# Refining a minibinder against phosphoribosylaminoimidazole synthetase

The starting design is a 73-residue minibinder that lays its fourth strand against a Bacillales phosphoribosylaminoimidazole synthetase, represented here by what may be a single domain. All structures and binding effects described here are computed, not measured.

Target: MKVRCITDDGYLFSPRKVREGYNQKTTYNGIEVNRDYNVYGILFYEDGLRYLLFDDYETPYWYPAELFEVIENKIPETWYYKFYGYDEEGISAIWGYDELVHSEKHFDGLSEQEPEEIELFLKIKKEMYN

Starting binder: GKRRIIYEFYAESGDLIKVEIIIFPDSKMVFVDLYENGEFLNEARGKSSSSSEEEFEKTAKEVIKEVFKKASQ

Predicted complex (target, then binder):
Amino acid sequence: MKVRCITDDGYLFSPRKVREGYNQKTTYNGIEVNRDYNVYGILFYEDGLRYLLFDDYETPYWYPAELFEVIENKIPETWYYKFYGYDEEGISAIWGYDELVHSEKHFDGLSEQEPEEIELFLKIKKEMYN
Amino acid sequence: GKRRIIYEFYAESGDLIKVEIIIFPDSKMVFVDLYENGEFLNEARGKSSSSSEEEFEKTAKEVIKEVFKKASQ
């Protein structure tokens, strides 16, 4: 799955997302308008989807889906899916490679920039869209 | 390891401003979140050229400037 950045701010956030505390003036400086990014995972968090990208800082990071247009909609055949239910203020669902979906250590470690988890991500990245 | 720095102060408007800075030495990343009266306003990130404290401080200052520039528009 590949996406194209169409905005780097929250201007396109829906009125519902704005009422839930998202700010339309929020900016995302790790991505650039008209650049294409491969998607390494999808997260349903709180009230929306987020994409796991390898961004312009060369880091794995979760971005709101509203910042992008889908330009290639095929999801890797090797992905897993997990539904957690609609727990408040939490993750409802995740799609992605094995370790992203099944390892809390890996999922949390990516968010915390842990070097061993970033290294694992980089190995998986090399094979996912070859 | 990871270092978290929080600055909290009142702006001239009387608004409570919170700047949360997270430095990740291994990835050389600096994350900055900006809050106004408890509400998230903006984020910015930057990458340091090295793991030195001097370069992290320089990067943090640049990222803080970025996060305030966007929030003031």

Binder residues F40 to E43 run along the target's T26–Y28 loop. Further along the strand, binder R45 forms a salt bridge with target D55 amid several tyrosines. Binder K2, F24, D26 and S27 meet a second patch, target E112 to P115.

Each mutant is built from, and compared with, the reference: the best design so far. Substitutions always refer to the binder.

## 1. E66D + Q73E

Binder E66, on the helix, only grazes target N29, and the terminal Q73 only grazes target K25. Predicted affinity is essentially unchanged, so the starting design remains the reference.

Neither new residue makes a steady contact, although the binder shifts and its K70 gains a salt bridge with target D8. Both positions seem peripheral in this pose.

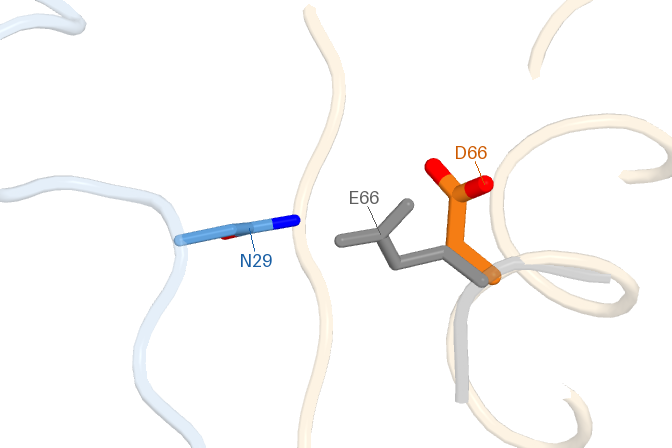
E66D beside target N29, with the old side chain in gray, the new one in orange and the target in blue. In every panel, a dashed line is a polar contact in that particular model; the description keeps to bonds found in a majority of the models.

## 2. D26K + N42S

Binder D26 rests against target P115, while binder N42 contacts target T26 and hydrogen-bonds to T27. Predicted binding is stronger, and this mutant becomes the reference.

Binder K26 keeps the proline contact and adds a salt bridge with target E114, and binder S42 hydrogen-bonds to target T27 and N29. The pose shifts, bringing binder E39 into a hydrogen bond with target N23. A positive charge plausibly suits the acidic patch, but either substitution could be responsible.

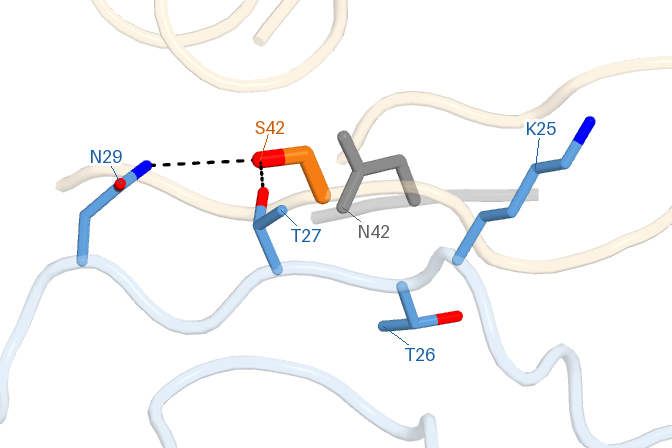
N42S with target K25, T26, T27 and N29.

## 3. S27I + A44L + R45E

Binder S27 lies against target Q113, and binder A44 brushes target N29 and Y57. Binder R45 pairs with target D55, packs against Y57 and Y61, and hydrogen-bonds to T59 and Y63. Predicted affinity falls sharply.

No reliable binding mode emerges. Placing a negative charge opposite target D55 is an obvious suspect, though the two bulkier hydrophobic residues may contribute.

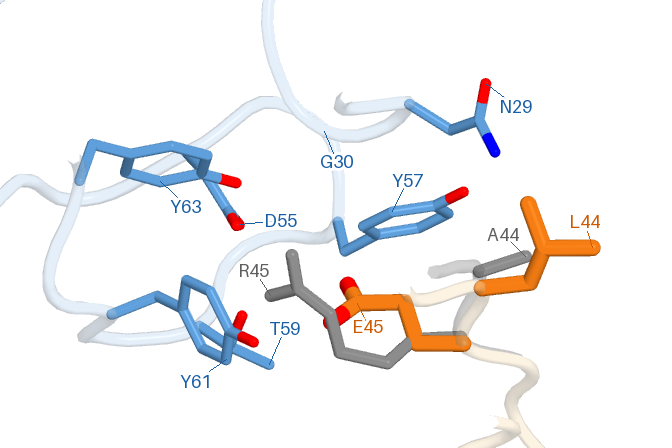
R45E and A44L overlaid on the reference pose, near target N29, D55, Y57, T59, Y61 and Y63.

## 4. F31V + A44T

Binder F31 packs against target Q113, while binder A44 sits at the edge of target N29 and Y57. The mutant ranks far lower.

Its position on the target is uncertain. Valine may be too short to replace the aromatic ring, or the branched threonine may crowd the interface.

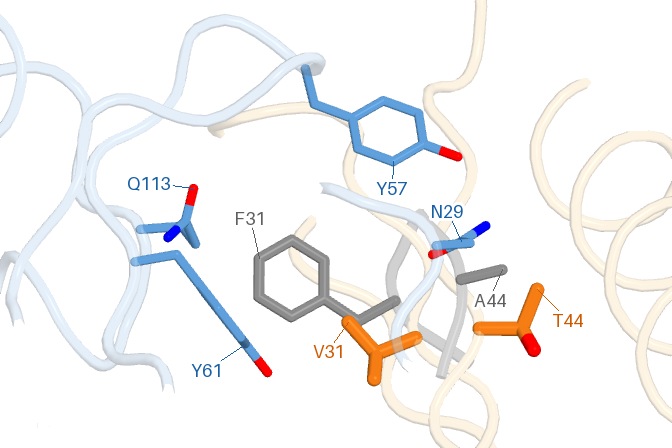
A44T and F31V with target N29, Y57, Y61 and Q113.

## 5. I22T + E39Y + F40Y

Binder I22 has no steady target contact, and binder E39 hydrogen-bonds to target N23. Binder F40 packs against target T26 and Y28, with a backbone hydrogen bond to T26. The modelled interface improves, and all three substitutions enter the reference.

Binder Y39 now packs against target N23, and binder Y40 has backbone hydrogen bonds to both N23 and T26. Binder E43 gains a backbone pairing with target T27, packing against Y28 and a hydrogen bond to Y61, while losing a bond to the N29 backbone. The strand appears better seated. Binder T22 still makes no steady contact, but the credit cannot be divided among the three.

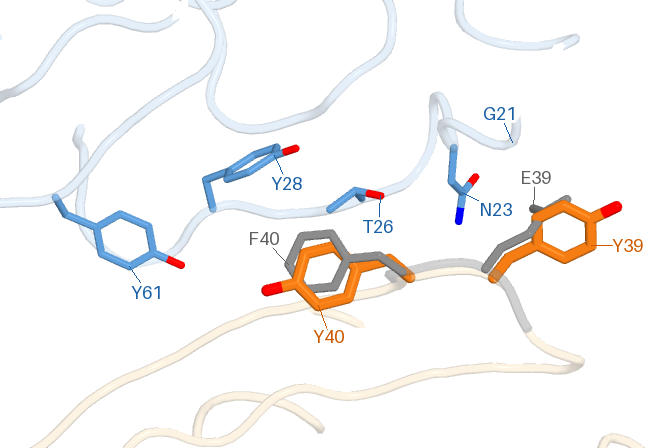
F40Y and E39Y with target G21, N23, T26, Y28 and Y61.

## 6. A44T + K70H

Binder A44 is in marginal contact with target N29 and Y57. Binder K70 forms a salt bridge with target D8 and lies across T27 and N29. This mutant is expected to be a much weaker binder.

It cannot be placed with confidence. Histidine is shorter than lysine and mostly neutral, so it probably cannot keep the salt bridge. A44T also appeared in mutant 4, which raises suspicion without isolating its effect.

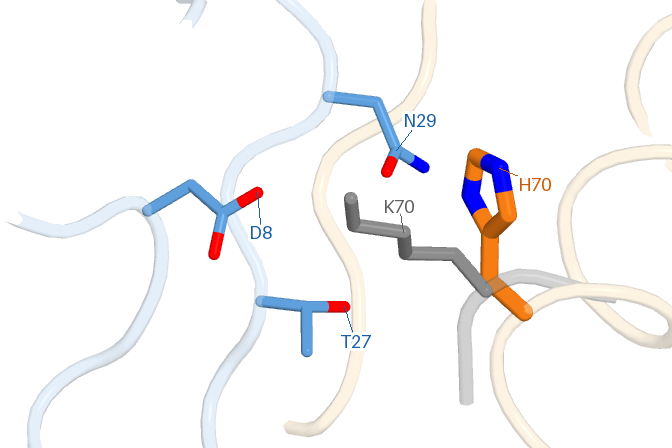
K70H superimposed on the reference pose, beside target D8, T27 and N29.

## 7. L41A + R45Y

Binder L41 pairs with target T27 backbone to backbone, and binder R45 reaches between the target's tyrosines to D55. Predicted binding is far weaker.

The model finds no dependable pose. Tyrosine could pack against aromatic neighbours, but it lacks arginine's charge and its spread of hydrogen-bond donors. Trimming the leucine might also loosen the binder's strand.

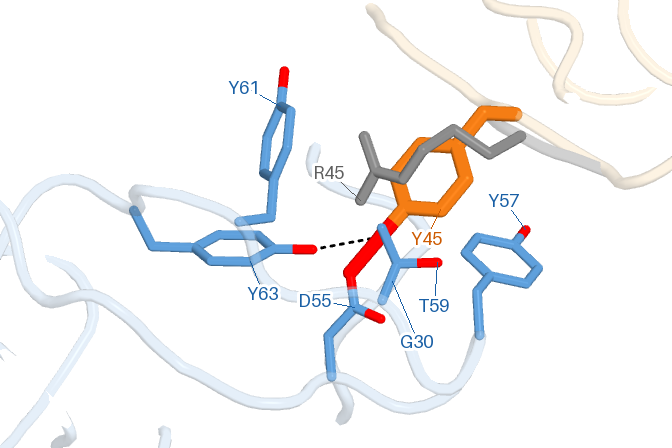
R45Y among target D55, Y57, T59, Y61 and Y63.

## 8. R45D + E66M

Binder R45 bonds to target D55, T59 and Y63. In the current reference, binder E66 packs against target Y57 and hydrogen-bonds to it. The modelled interface deteriorates severely.

No convincing complex forms. Aspartate is short and would be expected to repel target D55, while methionine gives up the glutamate's hydrogen bond.

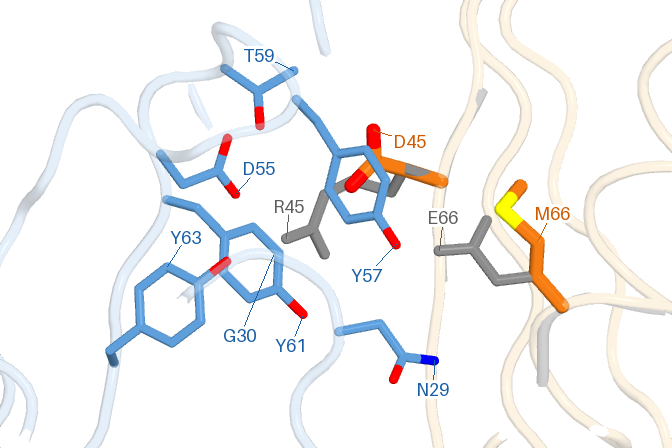
R45D and E66M laid onto the reference pose, with target N29, D55, Y57, T59, Y61 and Y63.

## 9. S27D

Binder S27 sits against target Q113 and hydrogen-bonds to its backbone. Predicted affinity drops steeply.

This substitution alone is enough to leave the pose unresolved. Target Q113 lies between E112 and E114, so an added negative charge is probably unwelcome. Aspartate also lacks the hydroxyl with which serine can donate a hydrogen bond.

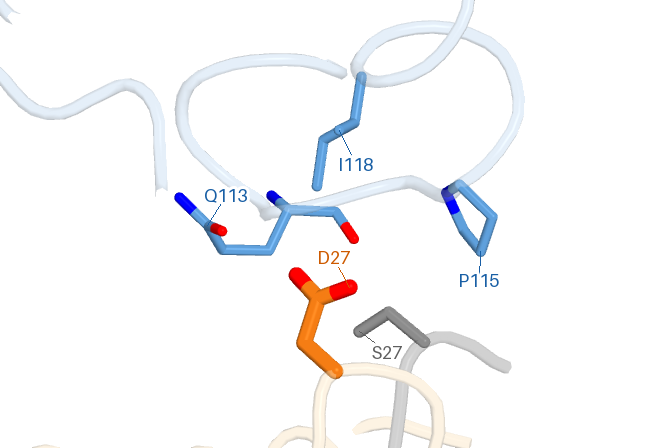
S27D with target Q113, P115 and I118.

## 10. Y40F + E43L + K70M

Binder Y40 lies along target N23 and T26, and binder K70 pairs with target D8. Binder E43 makes backbone bonds to target T27 and N29, packs against Y28 and Y61, and hydrogen-bonds to Y61. The combination ranks much lower.

No trustworthy pose is obtained. Each substitution removes a polar group, and their combined loss may be more than this polar surface tolerates.

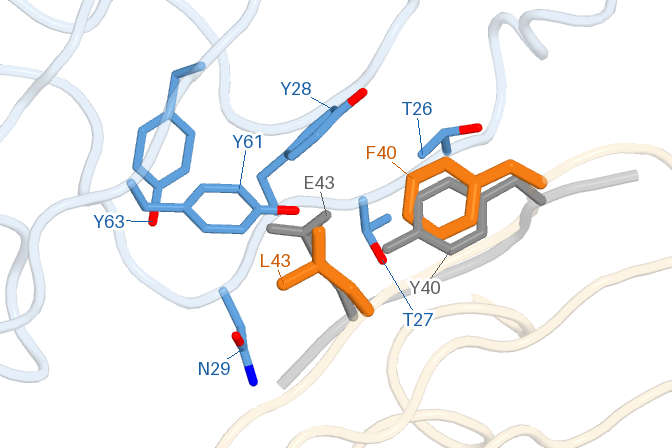
E43L and Y40F with target T26, T27, Y28, N29, Y61 and Y63.

## 11. E66V

Binder E66 both packs against and hydrogen-bonds to target Y57. Predicted binding is weaker, so the reference stands.

Valine touches target N29 instead, and binder R45 loses its hydrogen bond to target T59. The glutamate's reach and polarity probably help at Y57. The neutral result with aspartate in mutant 1 came in an earlier pose, where this contact was absent.

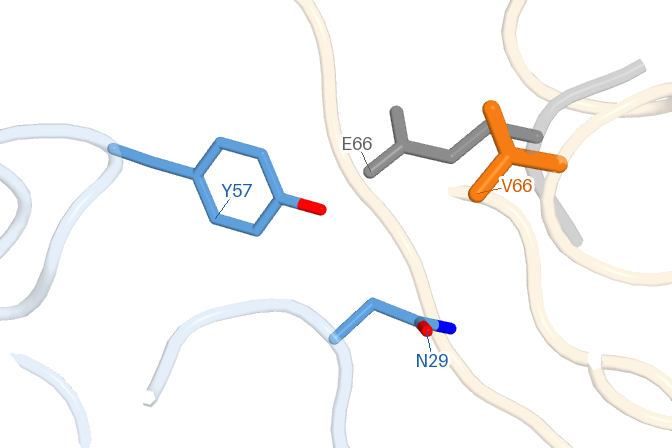
E66V with target N29 and Y57.

## 12. E43M

Binder E43 runs past target T27, Y28 and N29 to hydrogen-bond with Y61. The mutant ranks about level with the reference and is not carried forward.

Methionine packs against target Y28, N29 and Y57 and keeps the backbone bond to N29. The Y61 contact disappears, as do binder R45's bonds to target D55 and Y63. New packing may offset these losses, which suggests that neither the charge at position 43 nor the D55 salt bridge is indispensable.

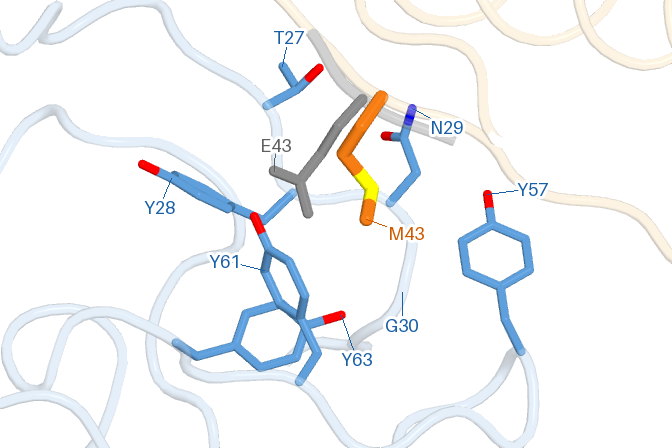
E43M with target T27, Y28, N29, Y57, Y61 and Y63.

## 13. A44G

Binder A44 makes only glancing contact with target N29 and Y57. Predicted affinity rises, and the glycine is kept in the new reference.

Binder G44 merely brushes target Y57, so no new contact explains the gain. Removing the methyl group may relieve crowding or let the strand relax. Either would fit the poor ranking of mutants with leucine or threonine here, although those carried other substitutions.

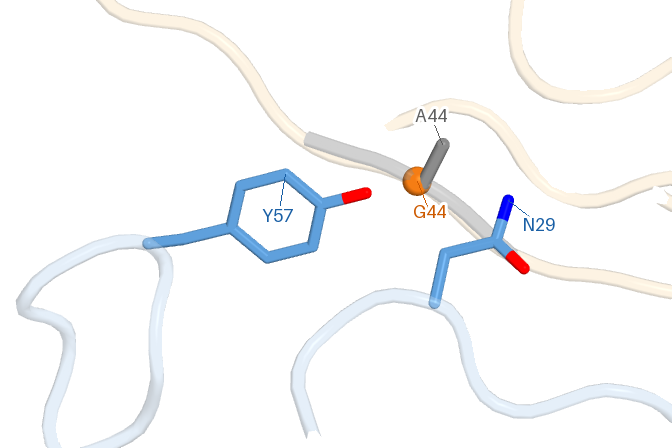
A44G with target N29 and Y57.

## 14. M29H + L41E + G44F

Binder M29 packs against target T59 and Q113, binder L41 pairs with the target T27 backbone, and binder G44 lies just beside target Y57. A far weaker binder is expected.

The complex has no well-defined arrangement. Phenylalanine adds bulk where little seems to fit, but replacing two hydrophobic residues with polar ones could matter as well.

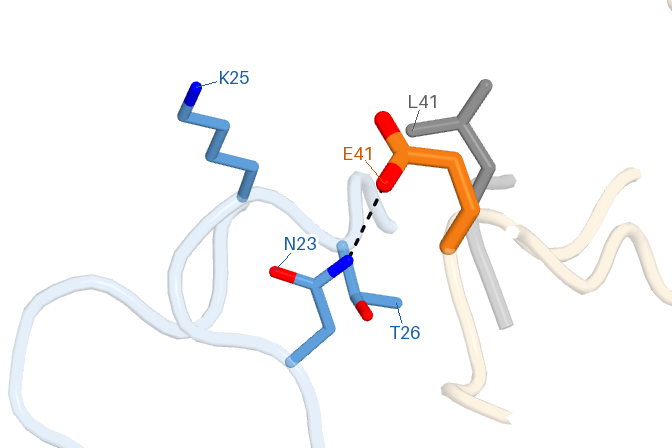
L41E near target N23, K25 and T26.

## 15. L41V + E43D + E66N

Binder L41 and E43 both pair with the target T27 backbone, E43 also reaches target Y28 and Y61, and binder E66 bonds to target Y57. The modelled interface deteriorates markedly.

Binder V41 preserves its backbone pairing, but D43 contacts only target N29, and N66 has no steady partner. Binder K70 also loses its salt bridge with target D8. The shorter side chains at 43 and 66 probably fall short of the target's tyrosines.

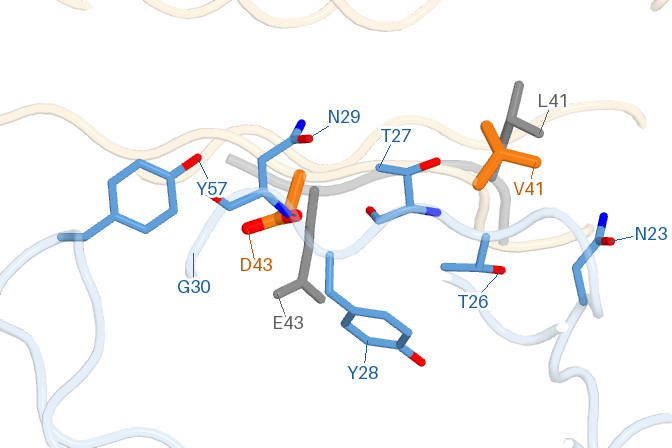
E43D and L41V with target N23, T26, T27, Y28, N29 and Y57.

## 16. K26D + Y40F

Binder K26 forms a salt bridge with target E114 and rests on P115, while binder Y40 has backbone bonds to target N23 and T26. Restoring the starting residues at both positions makes predicted binding much weaker.

The bonds to target E114 and N23 vanish, and binder E43 loses touch with target Y61. New contacts, including a salt bridge between binder E36 and target K25, apparently do not compensate. The result supports keeping the lysine and tyrosine together without showing which matters more.

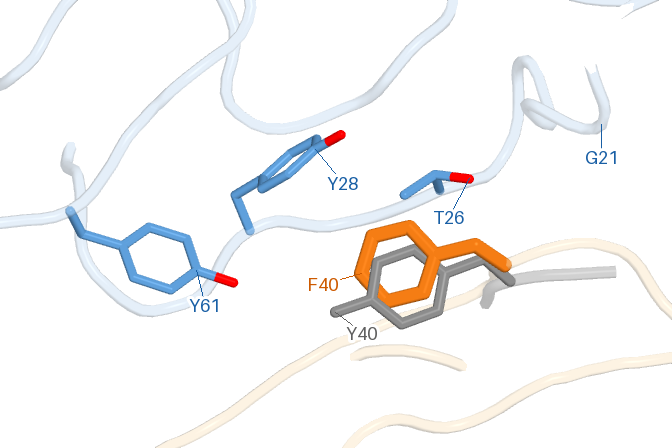
Y40F with target G21, T26, Y28 and Y61.

## The resulting design and what the target favors

The best design is mutant 13, which carries I22T + D26K + E39Y + F40Y + N42S + A44G. It ranks far higher than the start, and its interface is predicted with confidence.

Final binder: GKRRIIYEFYAESGDLIKVEITIFPKSKMVFVDLYENGYYLSEGRGKSSSSSEEEFEKTAKEVIKEVFKKASQ

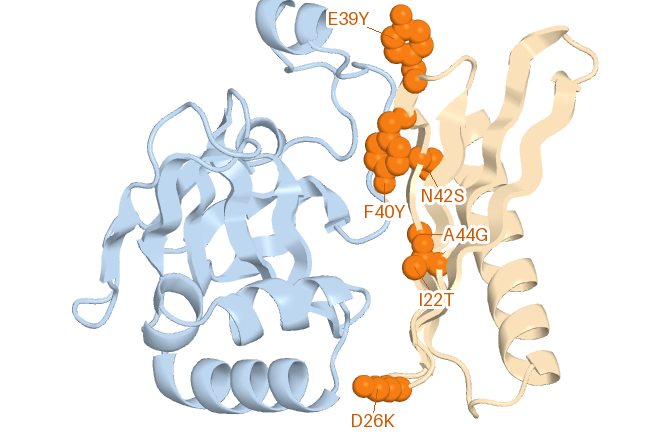
The final complex, with the target in pale blue, the binder in pale orange and side chains that differ from the start as orange spheres.

The predictions favor a binder strand that follows target N23 to N29 through backbone hydrogen bonds. The best version has tyrosines at binder positions 39 and 40, leucine at 41, serine at 42 and a long side chain at 43, either glutamate or methionine. Glycine is preferred at 44, a benefit shown by a single substitution.

Around the target's tyrosines, the predictions favor long polar side chains. Binder R45 reaches target D55, T59 and Y63, and binder E66 bonds to target Y57. Nearby, binder K70 pairs with target D8. The evidence is direct for E66, whereas R45 and K70 were replaced only in combinations.

At the acidic E112–P115 patch, the favored arrangement has binder K2 and K26 supplying positive charge, a small neutral serine at 27, and F24, M29 and F31 packing around target Q113.

The clearest substitutions to avoid are aspartate at binder position 27 and valine at 66. Mutants with acidic residues at 26 or 45, added bulk at 44 or a shorter side chain at 43 also fare poorly in the predictions, though always alongside other changes.